# Substitutions in a nanobody against a Pseudoalteromonas ankyrin repeat protein

The target was an ankyrin repeat domain-containing protein from Pseudoalteromonas.

Target sequence: MNISGKTELMLSIENLNLDKIKQFIYSEYKSLAIDDEMFKKDSTGRSAIYYAALRGDEDIIWFLLSLLPGTGIFCKRGQLLESKDNQGLTPEEFAQVNGNDKIYKLLCSERMRIEFFE

Starting nanobody, numbered sequentially along the chain: QVQLVESGGGLVQAGGSLRLSCAASGITLSDYNMAWYRQDPGKQRALVARILVEGFALYDDSVKGRFTISRDNAKNTVHLQMNSLKPEDTAVYYCNAIRVRGGRDYWGQGTQVTVSS

The two are predicted to dock like this:
């Protein structure tokens, strides 16, 4: 974790294509610690999904979401999508304010799907 | 109709082994990240092991080295080989399927594993 609180996972999402991000995860996270890593926050309160939202890459978003179950009232995917950074922005709101409308719609639709099935 | 059906649970003495199976119908598992969860009474389901579509396996630290998850896409099944079982492994074990791009996930009905001391 660097001075900004960025984890190596956040840096990989920020800088690498999907194939390289997968390779990083496969080489660094042989335990289920990747689930905990998905919830770690940088100094601005942002987890790895915020970095994917900033990139605007649907494939990276779906890869990260596919690591967490999205069914049930206490599902990890729902917890991630409802989380807020230090400015009170959820991942979908962060995508929206950064002009990533496709990602905003993707995350909003998935959050609503989870809430509706509860 | 999508179904995930777990089998292979039962009663076993500490130190023993069990092999759980999860058979899927209505979906093709090659598009899914598969996982085993377990649940103690009164607790939330906890992730035990996950196997990604690329074949990479992840394990909770409490089972690493003792459990092995595997998939057989041709037979549309996922397995959990559980060795060196401990009483703490006693739980209902659930199979979970998460589609890698969109769509809903699915859960099985669970299979009881009981490890006696």
């Amino acid at each position: 974790m660097n001075i900004s609180g960025k984890t190596e996972l956040m840096l990989s999402i920020e800088n690498l294509n999907l194939d390289k991000i997968k390779q990083f995860i496969y080489s660094e996270y042989k335990s289920l610690a990747i689930d905990d890593e998905m919830f770690k926050k940088d100094s601005t309160g942002r987890s790895a999904i915020y970095y994917a939202a900033l990139r605007g890459d649907e494939d990276i978003i779906w890869f990260l979401l596919s690591l967490l179950p999205g069914t049930g009232i206490f599902c990890k995917r729902g917890q991630l999508l409802e989380s807020k950074d230090n400015q009170g922005l959820t991942p979908e709101e962060f995508a929206q304010v950064n002009g990533n409308d496709k990602i905003y719609k993707l995350l909003c639709s998935e959050r609503m799907r989870i809430e509706f099935f509860e | 109709q999508v179904q995930l059906v777990e089998s292979g649970g039962g009663l076993v003495q500490a130190g023993g082994s069990l092999r759980l199976s999860c058979a899927a119908s209505g979906i093709t598992l090659s598009d899914y990240n598969m996982a085993w969860y377990r649940q103690d009474p009164g607790k939330q389901r906890a992730l035990v092991a996950r196997i990604l579509v690329e074949g990479f396996a992840l394990y909770d630290d409490s089972v690493k080295g003792r459990f092995t998850i595997s998939r057989d896409n041709a037979k549309n099944t996922v397995h959990l080989q559980m060795n060196s079982l401990k009483p703490e492994d006693t739980a209902v074990y659930y199979c979970n399927a998460i589609r890698v791009r969109g769509g809903r996930d699915y859960w099985g009905q669970g299979t009881q594993v009981t490890v006696s001391s």

All structures here were modeled, and the effects on binding are computed estimates that no experiment has tested.

## Gly102 to Asn

The first candidate changed Gly102, a residue in the nanobody's CDR3 loop that only grazed the target's Trp62, to Asn. Predicted affinity rose, and this became the incumbent, the design to beat.

Asn102 made little contact itself. Nearby, the backbone of binder Gly103 gained a hydrogen bond to target Arg77, and binder Trp107 gained one to target Thr71. Binder Arg101 lost its packing on target Trp62 and its salt bridges to Glu58 and Asp59. Replacing a flexible glycine may have helped by reshaping the loop.

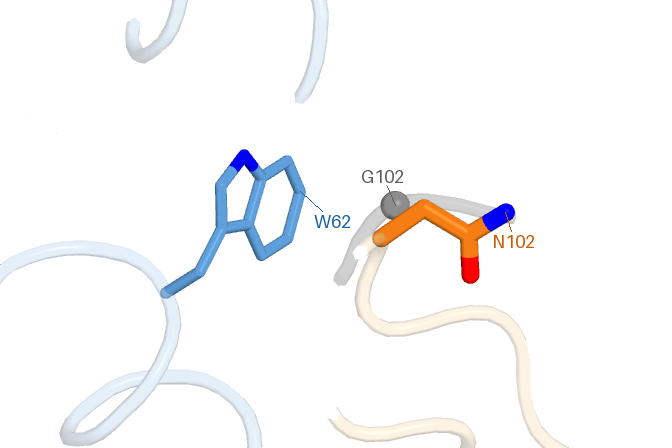
Gly102 to Asn beside Trp62, with the old side chain in gray, the new one in orange and target residues in blue. Each close-up shows one of several predicted models, with close polar atoms joined by dashes; some don't hold up in repeat predictions, and the text doesn't count them.

## Gly103 to Lys

Next, Gly103, whose backbone bonded to target Arg77, became Lys. Predicted affinity fell sharply, and the model could not place the nanobody reliably. A positive charge near Arg77 may have been unwelcome, though there were no dependable contacts to check.

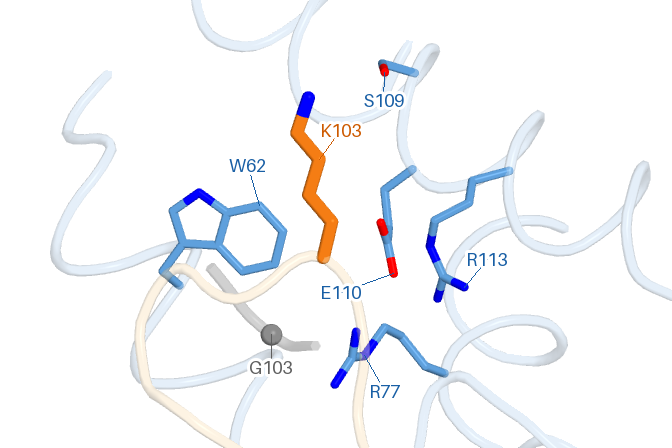
Gly103 to Lys, overlaid on the incumbent's pose, near target Trp62, Arg77, Glu110 and Arg113.

## Phe56 to Lys and Gly103 to Leu

This candidate paired Phe56 to Lys, at a CDR2 position resting on target Tyr26, with Gly103 to Leu at the Arg77 contact. Predicted affinity was essentially unchanged, so the incumbent stayed.

Lys56 still leaned on Tyr26. Leu103 kept the backbone bond and packed against target Trp62, Leu65, Ser66, Arg77 and Glu110, while binder Leu58 lost its contacts with target Lys30 and Leu32. Gains and losses may have canceled, but position 103 evidently could hold a side chain.

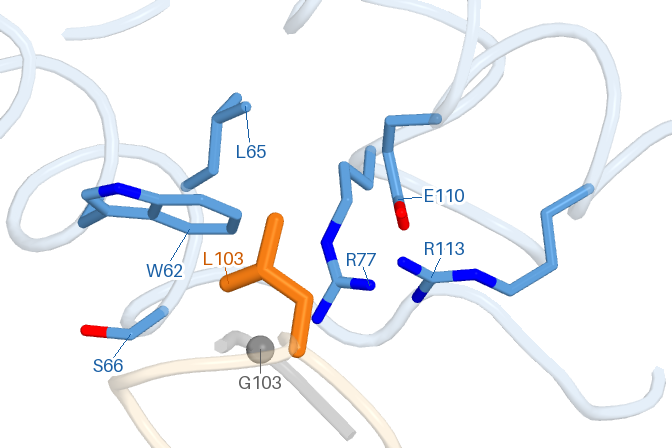
Gly103 to Leu among target Trp62, Leu65, Ser66, Arg77 and Glu110.

## Leu58 to Phe and Val100 to Phe

Leu58 in CDR2 lay against target Lys30 and Leu32, while Val100 in CDR3 just brushed target Trp62 and Ser66. Both became Phe. The calculation strongly disfavored the pair.

Phe58 added packing on target Tyr26 and Tyr29, and Phe100 reached Phe63. However, binder Asn33 lost its hydrogen bond to the backbone of target Ser66, and binder Ile98 came off target Pro69. Those losses may have outweighed the added packing, though either ring could have caused them.

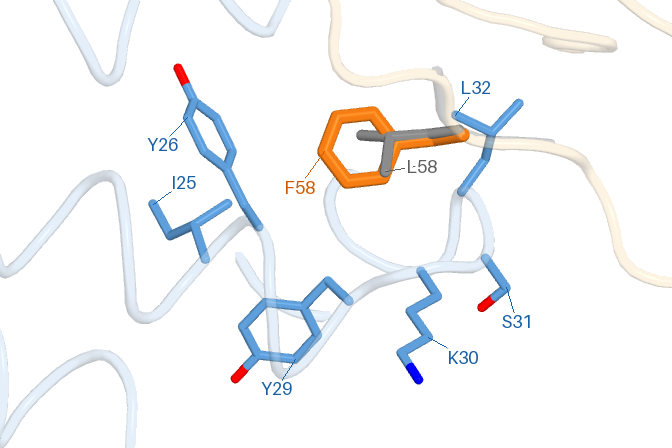
Leu58 to Phe beside target Tyr26, Tyr29, Lys30 and Leu32.

## Leu52 to Met and Gly103 to Arg

Leu52, in faint contact with target Leu67, became Met, and Gly103, the partner of target Arg77, became Arg. By the model, this candidate was far less likely to bind, and no trustworthy complex emerged. The resemblance to Lys103 cast suspicion on the arginine, but Met52 was never tested alone.

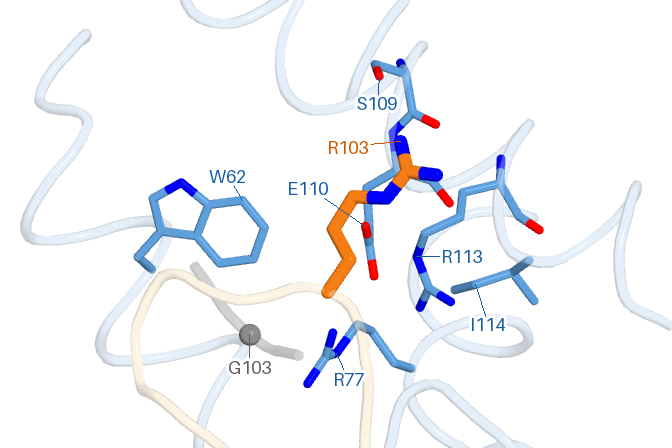
Gly103 to Arg, superimposed on the incumbent's pose, near target Trp62, Arg77 and Arg113.

## Leu52 to Val and Glu54 to His

Both substitutions were in CDR2, where Leu52 skimmed target Leu67 and Glu54 formed a salt bridge with target Lys22. Predicted affinity decreased steeply, leaving the binding geometry uncertain. Histidine cannot supply glutamate's negative charge, so losing the salt bridge was a plausible cause, although the pair did not isolate it.

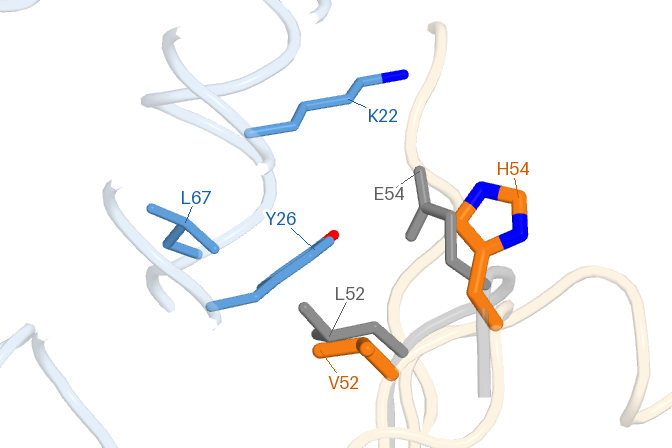
Leu52 to Val and Glu54 to His near target Lys22, Tyr26 and Leu67.

## Tyr59 to Arg and Asp105 to Thr

Tyr59 in CDR2 shared a backbone hydrogen bond with target Leu32. Asp105 in CDR3 nestled against the target loop from Pro69 to Thr71, bonding to the Gly70 and Thr71 backbone and to the Thr71 side chain. With Arg and Thr in their places, predicted affinity dropped heavily.

The model found no convincing placement. Asp105 seemed the likelier loss, since its side chain was directly engaged whereas Tyr59 bonded through its backbone.

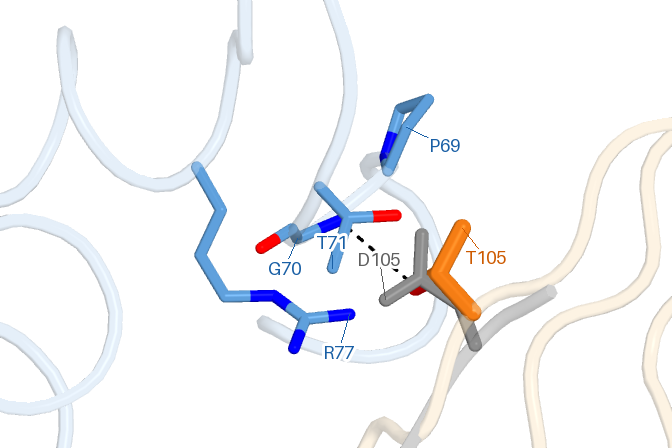
Asp105 to Thr by target Pro69, Gly70 and Thr71.

## Leu52 to Val and Asn102 to Gln

Leu52 to Val returned, now with Asn102 to Gln. The old residues made only glancing contact with target Leu67 and Trp62, respectively. The calculation rated this about level with the incumbent, which was retained.

Val52 packed on target Tyr26 and Gln102 on Trp62. Binder Arg101 regained its salt bridge to target Asp59, but binder Gly103 lost its bond to Arg77. Valine's tolerance here pointed toward His54 as the earlier problem.

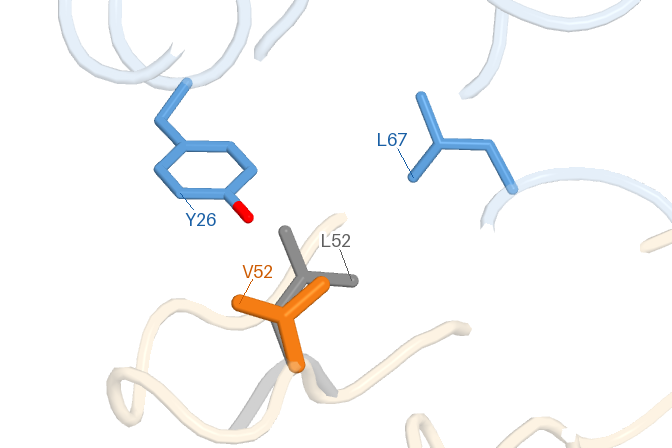
Leu52 to Val near target Tyr26 and Leu67.

## Val100 to Phe

Val100, at the fringe of target Trp62 and Ser66, was now changed to Phe alone. Predicted affinity fell a long way.

The ring found little to pack against, merely brushing target Trp62, Phe63 and Ser66. Binder Arg101 and Asn102 settled onto Trp62, while Gly103 lost its bond to target Arg77. A rigid ring may have distorted CDR3, and it could account for the earlier double-Phe result without implicating Phe58.

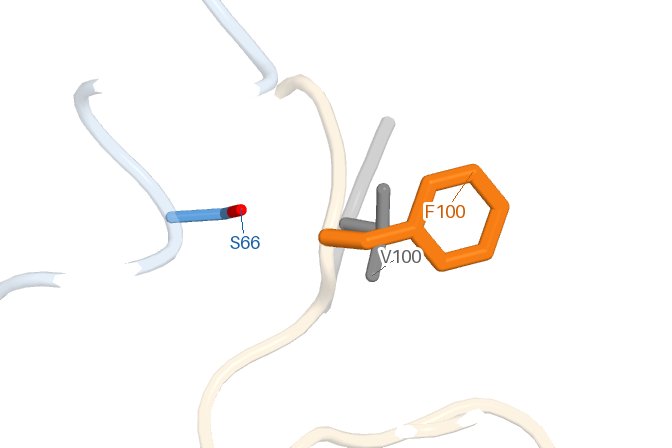
Val100 to Phe next to target Ser66.

## Asp105 to Ser

Asp105, hydrogen-bonded to target Gly70 and Thr71, became Ser. This single substitution was strongly disfavored by the calculation, and the nanobody's position became uncertain. A short, neutral hydroxyl probably could not replace a carboxylate that accepts hydrogen bonds from several directions.

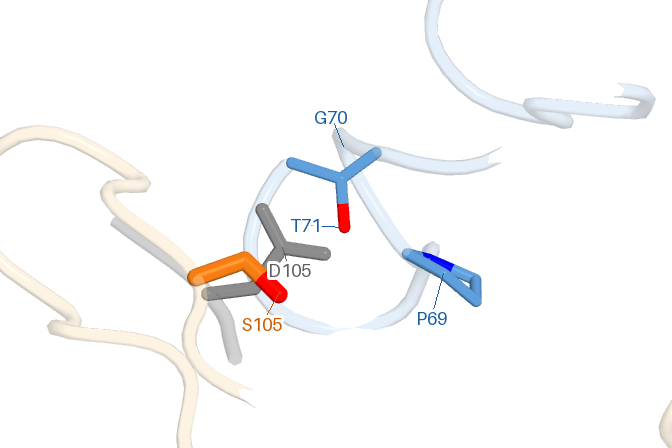
Asp105 to Ser at the target loop of Pro69, Gly70 and Thr71.

## Val100 to Ser and Arg101 to Lys

These CDR3 neighbors both lightly touched target Trp62, and Val100 also grazed Ser66. With Ser and Lys in their places, predicted affinity increased, and the candidate became the incumbent.

Neither new residue made substantial contact. Binder Tyr59 lost its backbone bond to target Leu32, binder Lys64 left target Ser31, and binder Arg104 moved near the like-charged target Arg113. The contacts did not explain the gain, and neither substitution could be credited alone.

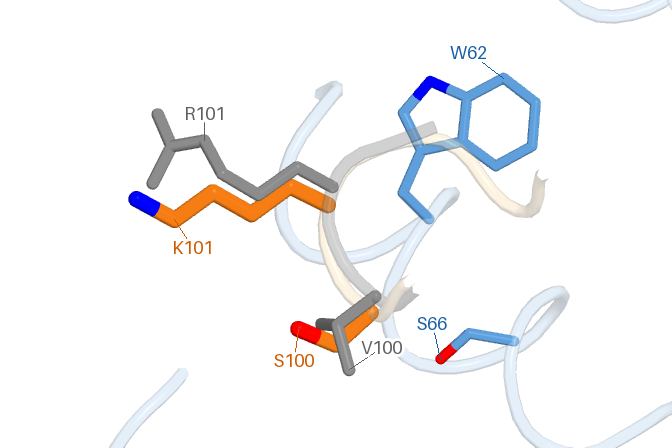
Val100 to Ser and Arg101 to Lys near target Trp62 and Ser66.

## Arg50 to Leu

Arg50 in CDR2 formed a salt bridge with target Asp35 and a hydrogen bond to the backbone of Leu67. Changing it to Leu made binding much less likely, by the model.

Leu50 scarcely reached target Ile34 and Leu67, and the nanobody shifted. Binder Gln44, Leu58 and Gly103 lost their respective contacts with target Phe74, Lys30 and Arg77. The likely trouble was removing polar contacts with nothing to compensate, leaving a hydrophobic group near an acid.

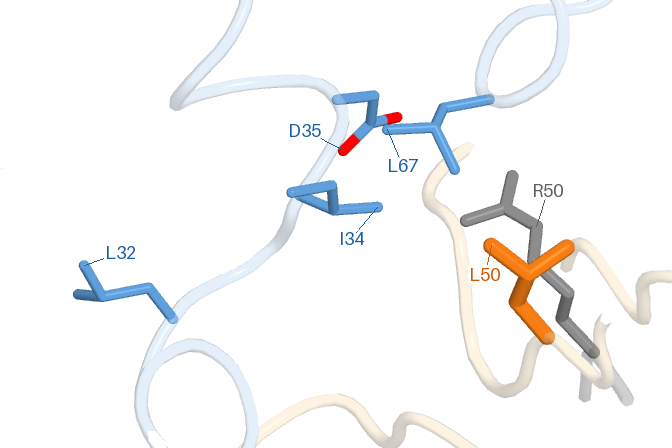
Arg50 to Leu near target Ile34, Asp35 and Leu67.

## Gly103 to Met

Gly103, still bonded through its backbone to target Arg77, became Met. Predicted affinity decreased greatly, with no reliable complex to inspect. Methionine is neutral, so charge alone could not explain this position's sensitivity. Nor could size, since leucine had been accommodated.

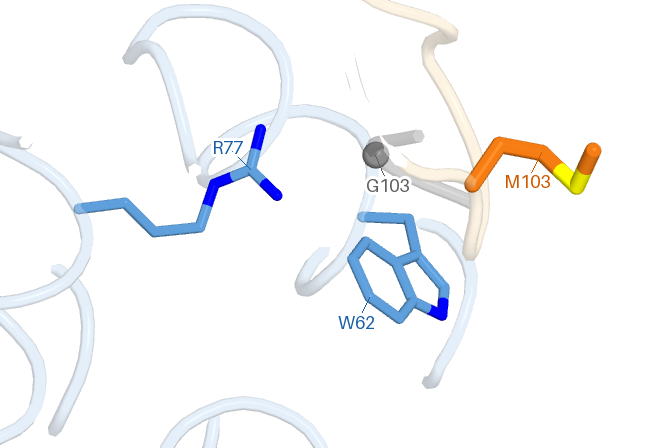
Gly103 to Met, laid over the incumbent's pose, beside target Trp62 and Arg77.

## Asp105 to Asn

This substitution kept the approximate shape of Asp105, the partner of target Gly70 and Thr71, while removing its charge. Predicted affinity fell markedly.

Asn105 retained a hydrogen bond to Thr71 but lost the backbone bonds and packing. Binder Trp107 also lost its bond to the Thr71 backbone. Backbone NH groups suit a charged acceptor, so the carboxylate itself appeared to matter, consistent with the Ser and Thr results.

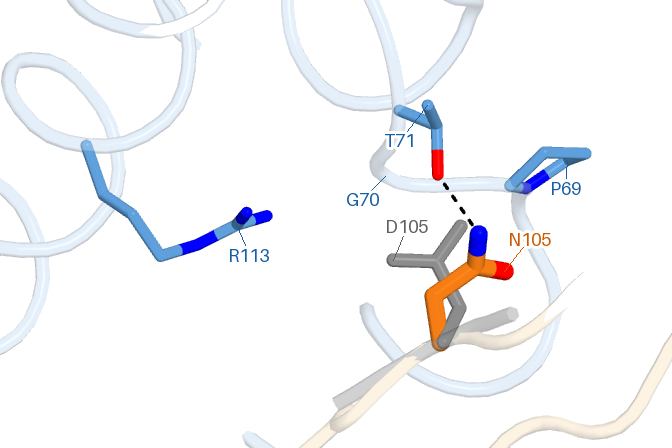
Asp105 to Asn against target Pro69, Gly70 and Thr71.

## Gly103 to Asn

Here Gly103, at the target's Arg77, received a small polar side chain. The calculation heavily disfavored it and produced no dependable placement. Glycine may suit a tight spot where a side chain must earn its place through packing, as leucine perhaps did, but this remained a guess.

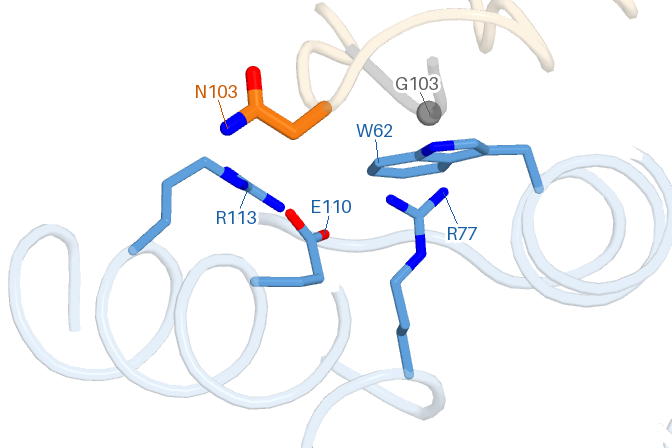
Gly103 to Asn near target Trp62, Arg77, Glu110 and Arg113.

## Gly55 to Asp and Leu58 to Phe

In CDR2, Gly55 had no consistent target contact, and Leu58 rested on target Lys30. They became Asp and Phe. The model judged this candidate more likely to bind, and it took over as incumbent.

Phe58 spread across target Ile25, Tyr26, Tyr29, Lys30 and Leu32, and binder Tyr59 recovered its backbone bond to Leu32. Asp55 found no steady partner. An aromatic ring suits this largely hydrophobic patch, making Phe58 the plausible contributor, though Asp55 could have influenced the loop.

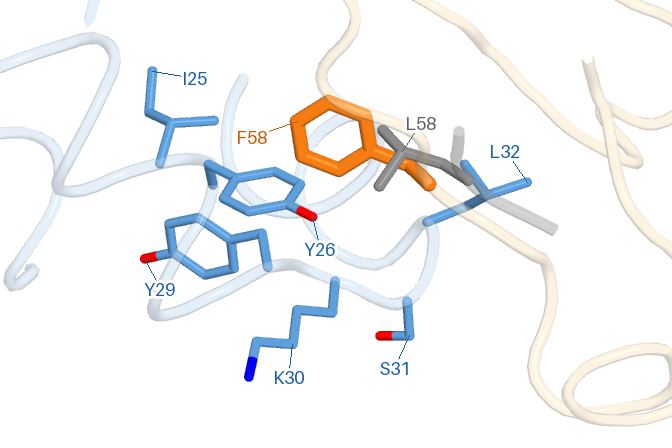
Leu58 to Phe against target Ile25, Tyr26, Tyr29, Lys30 and Leu32.

## Glu54 to Tyr and Phe56 to Ala

Glu54 packed against target Lys22 and formed a salt bridge with it, while Phe56 covered Lys22 and Tyr26. With Tyr and Ala substituted, predicted affinity decreased.

Tyr54 touched Lys22 without the charge pairing, and Ala56 reached only Tyr26. Binder Leu47 and Tyr59 also lost contact with target Leu32. Both the missing salt bridge and the smaller packing surface could have contributed.

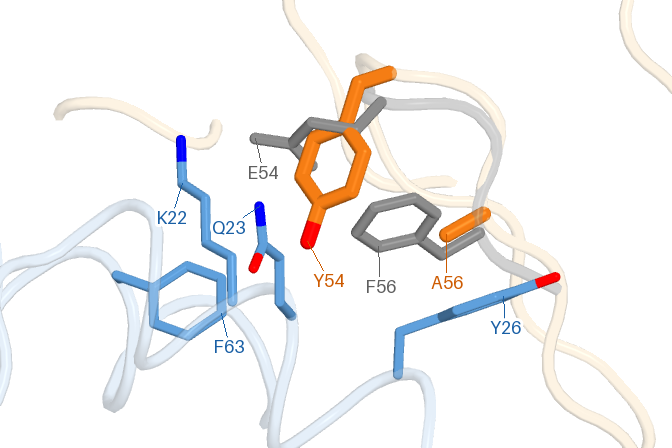
Glu54 to Tyr and Phe56 to Ala near target Lys22 and Tyr26.

## Arg50 to Ser and Ser100 to Arg

Arg50 paired with target Asp35 and both packed on and hydrogen-bonded to Leu67. Ser100 hovered at the edge of target Trp62, Phe63 and Ser66. When the two exchanged residue types, predicted affinity rose, giving a new incumbent.

Ser50 had no lasting contact, but binder Arg45, in the framework, formed salt bridges with target Asp35 and Asp36, and binder Tyr37 gained packing on target Phe74. Arg100 packed on target Phe63 despite the nearby positive charge of Lys22. Binder Leu47 and Tyr59 lost their contacts with target Leu32. Arg45 may have supplied the compensation missing with Leu50, though neither substitution was tested separately.

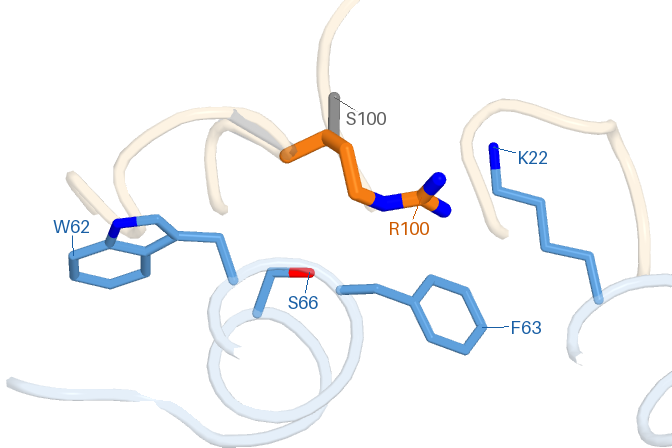
Ser100 to Arg near target Lys22, Trp62, Phe63 and Ser66.

## The resulting design

That last incumbent was the best overall, with a confidently modeled interface and predicted affinity far above the start. It carried Arg50 to Ser, Gly55 to Asp, Leu58 to Phe, Val100 to Arg (by way of Ser), Arg101 to Lys and Gly102 to Asn.

Final sequence: QVQLVESGGGLVQAGGSLRLSCAASGITLSDYNMAWYRQDPGKQRALVASILVEDFAFYDDSVKGRFTISRDNAKNTVHLQMNSLKPEDTAVYYCNAIRRKNGRDYWGQGTQVTVSS

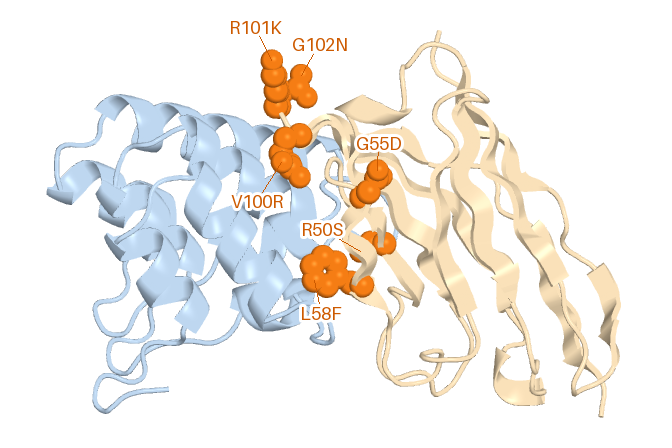
The whole final complex, with the target in pale blue, the binder in pale orange and side chains differing from the start as orange spheres.

## What this target wants from a binder

The predictions favored a firm hold on the target loop from Pro69 to Phe74. Binder Asp105 supplied a carboxylate for Gly70 and Thr71, surrounded by hydrophobic packing from binder Tyr37, Tyr94, Ile98 and Trp107. Binder Asn33 added hydrogen bonds to target Ser66.

Along the target's Lys22 to Tyr29 stretch, the favored design offered an acid at binder position 54 and aromatic rings at 56 and 58, although Lys56 was tolerated in one pairing. Target Asp35 appeared to want a positive partner, which either binder Arg50 or Arg45 could provide.

The calculations argued against neutral replacements for Asp105, Phe at 100, Leu at 50 and, less directly, removing the charge at 54. Glycine was the safest predicted choice at 103, where only leucine, in a paired substitution, held level.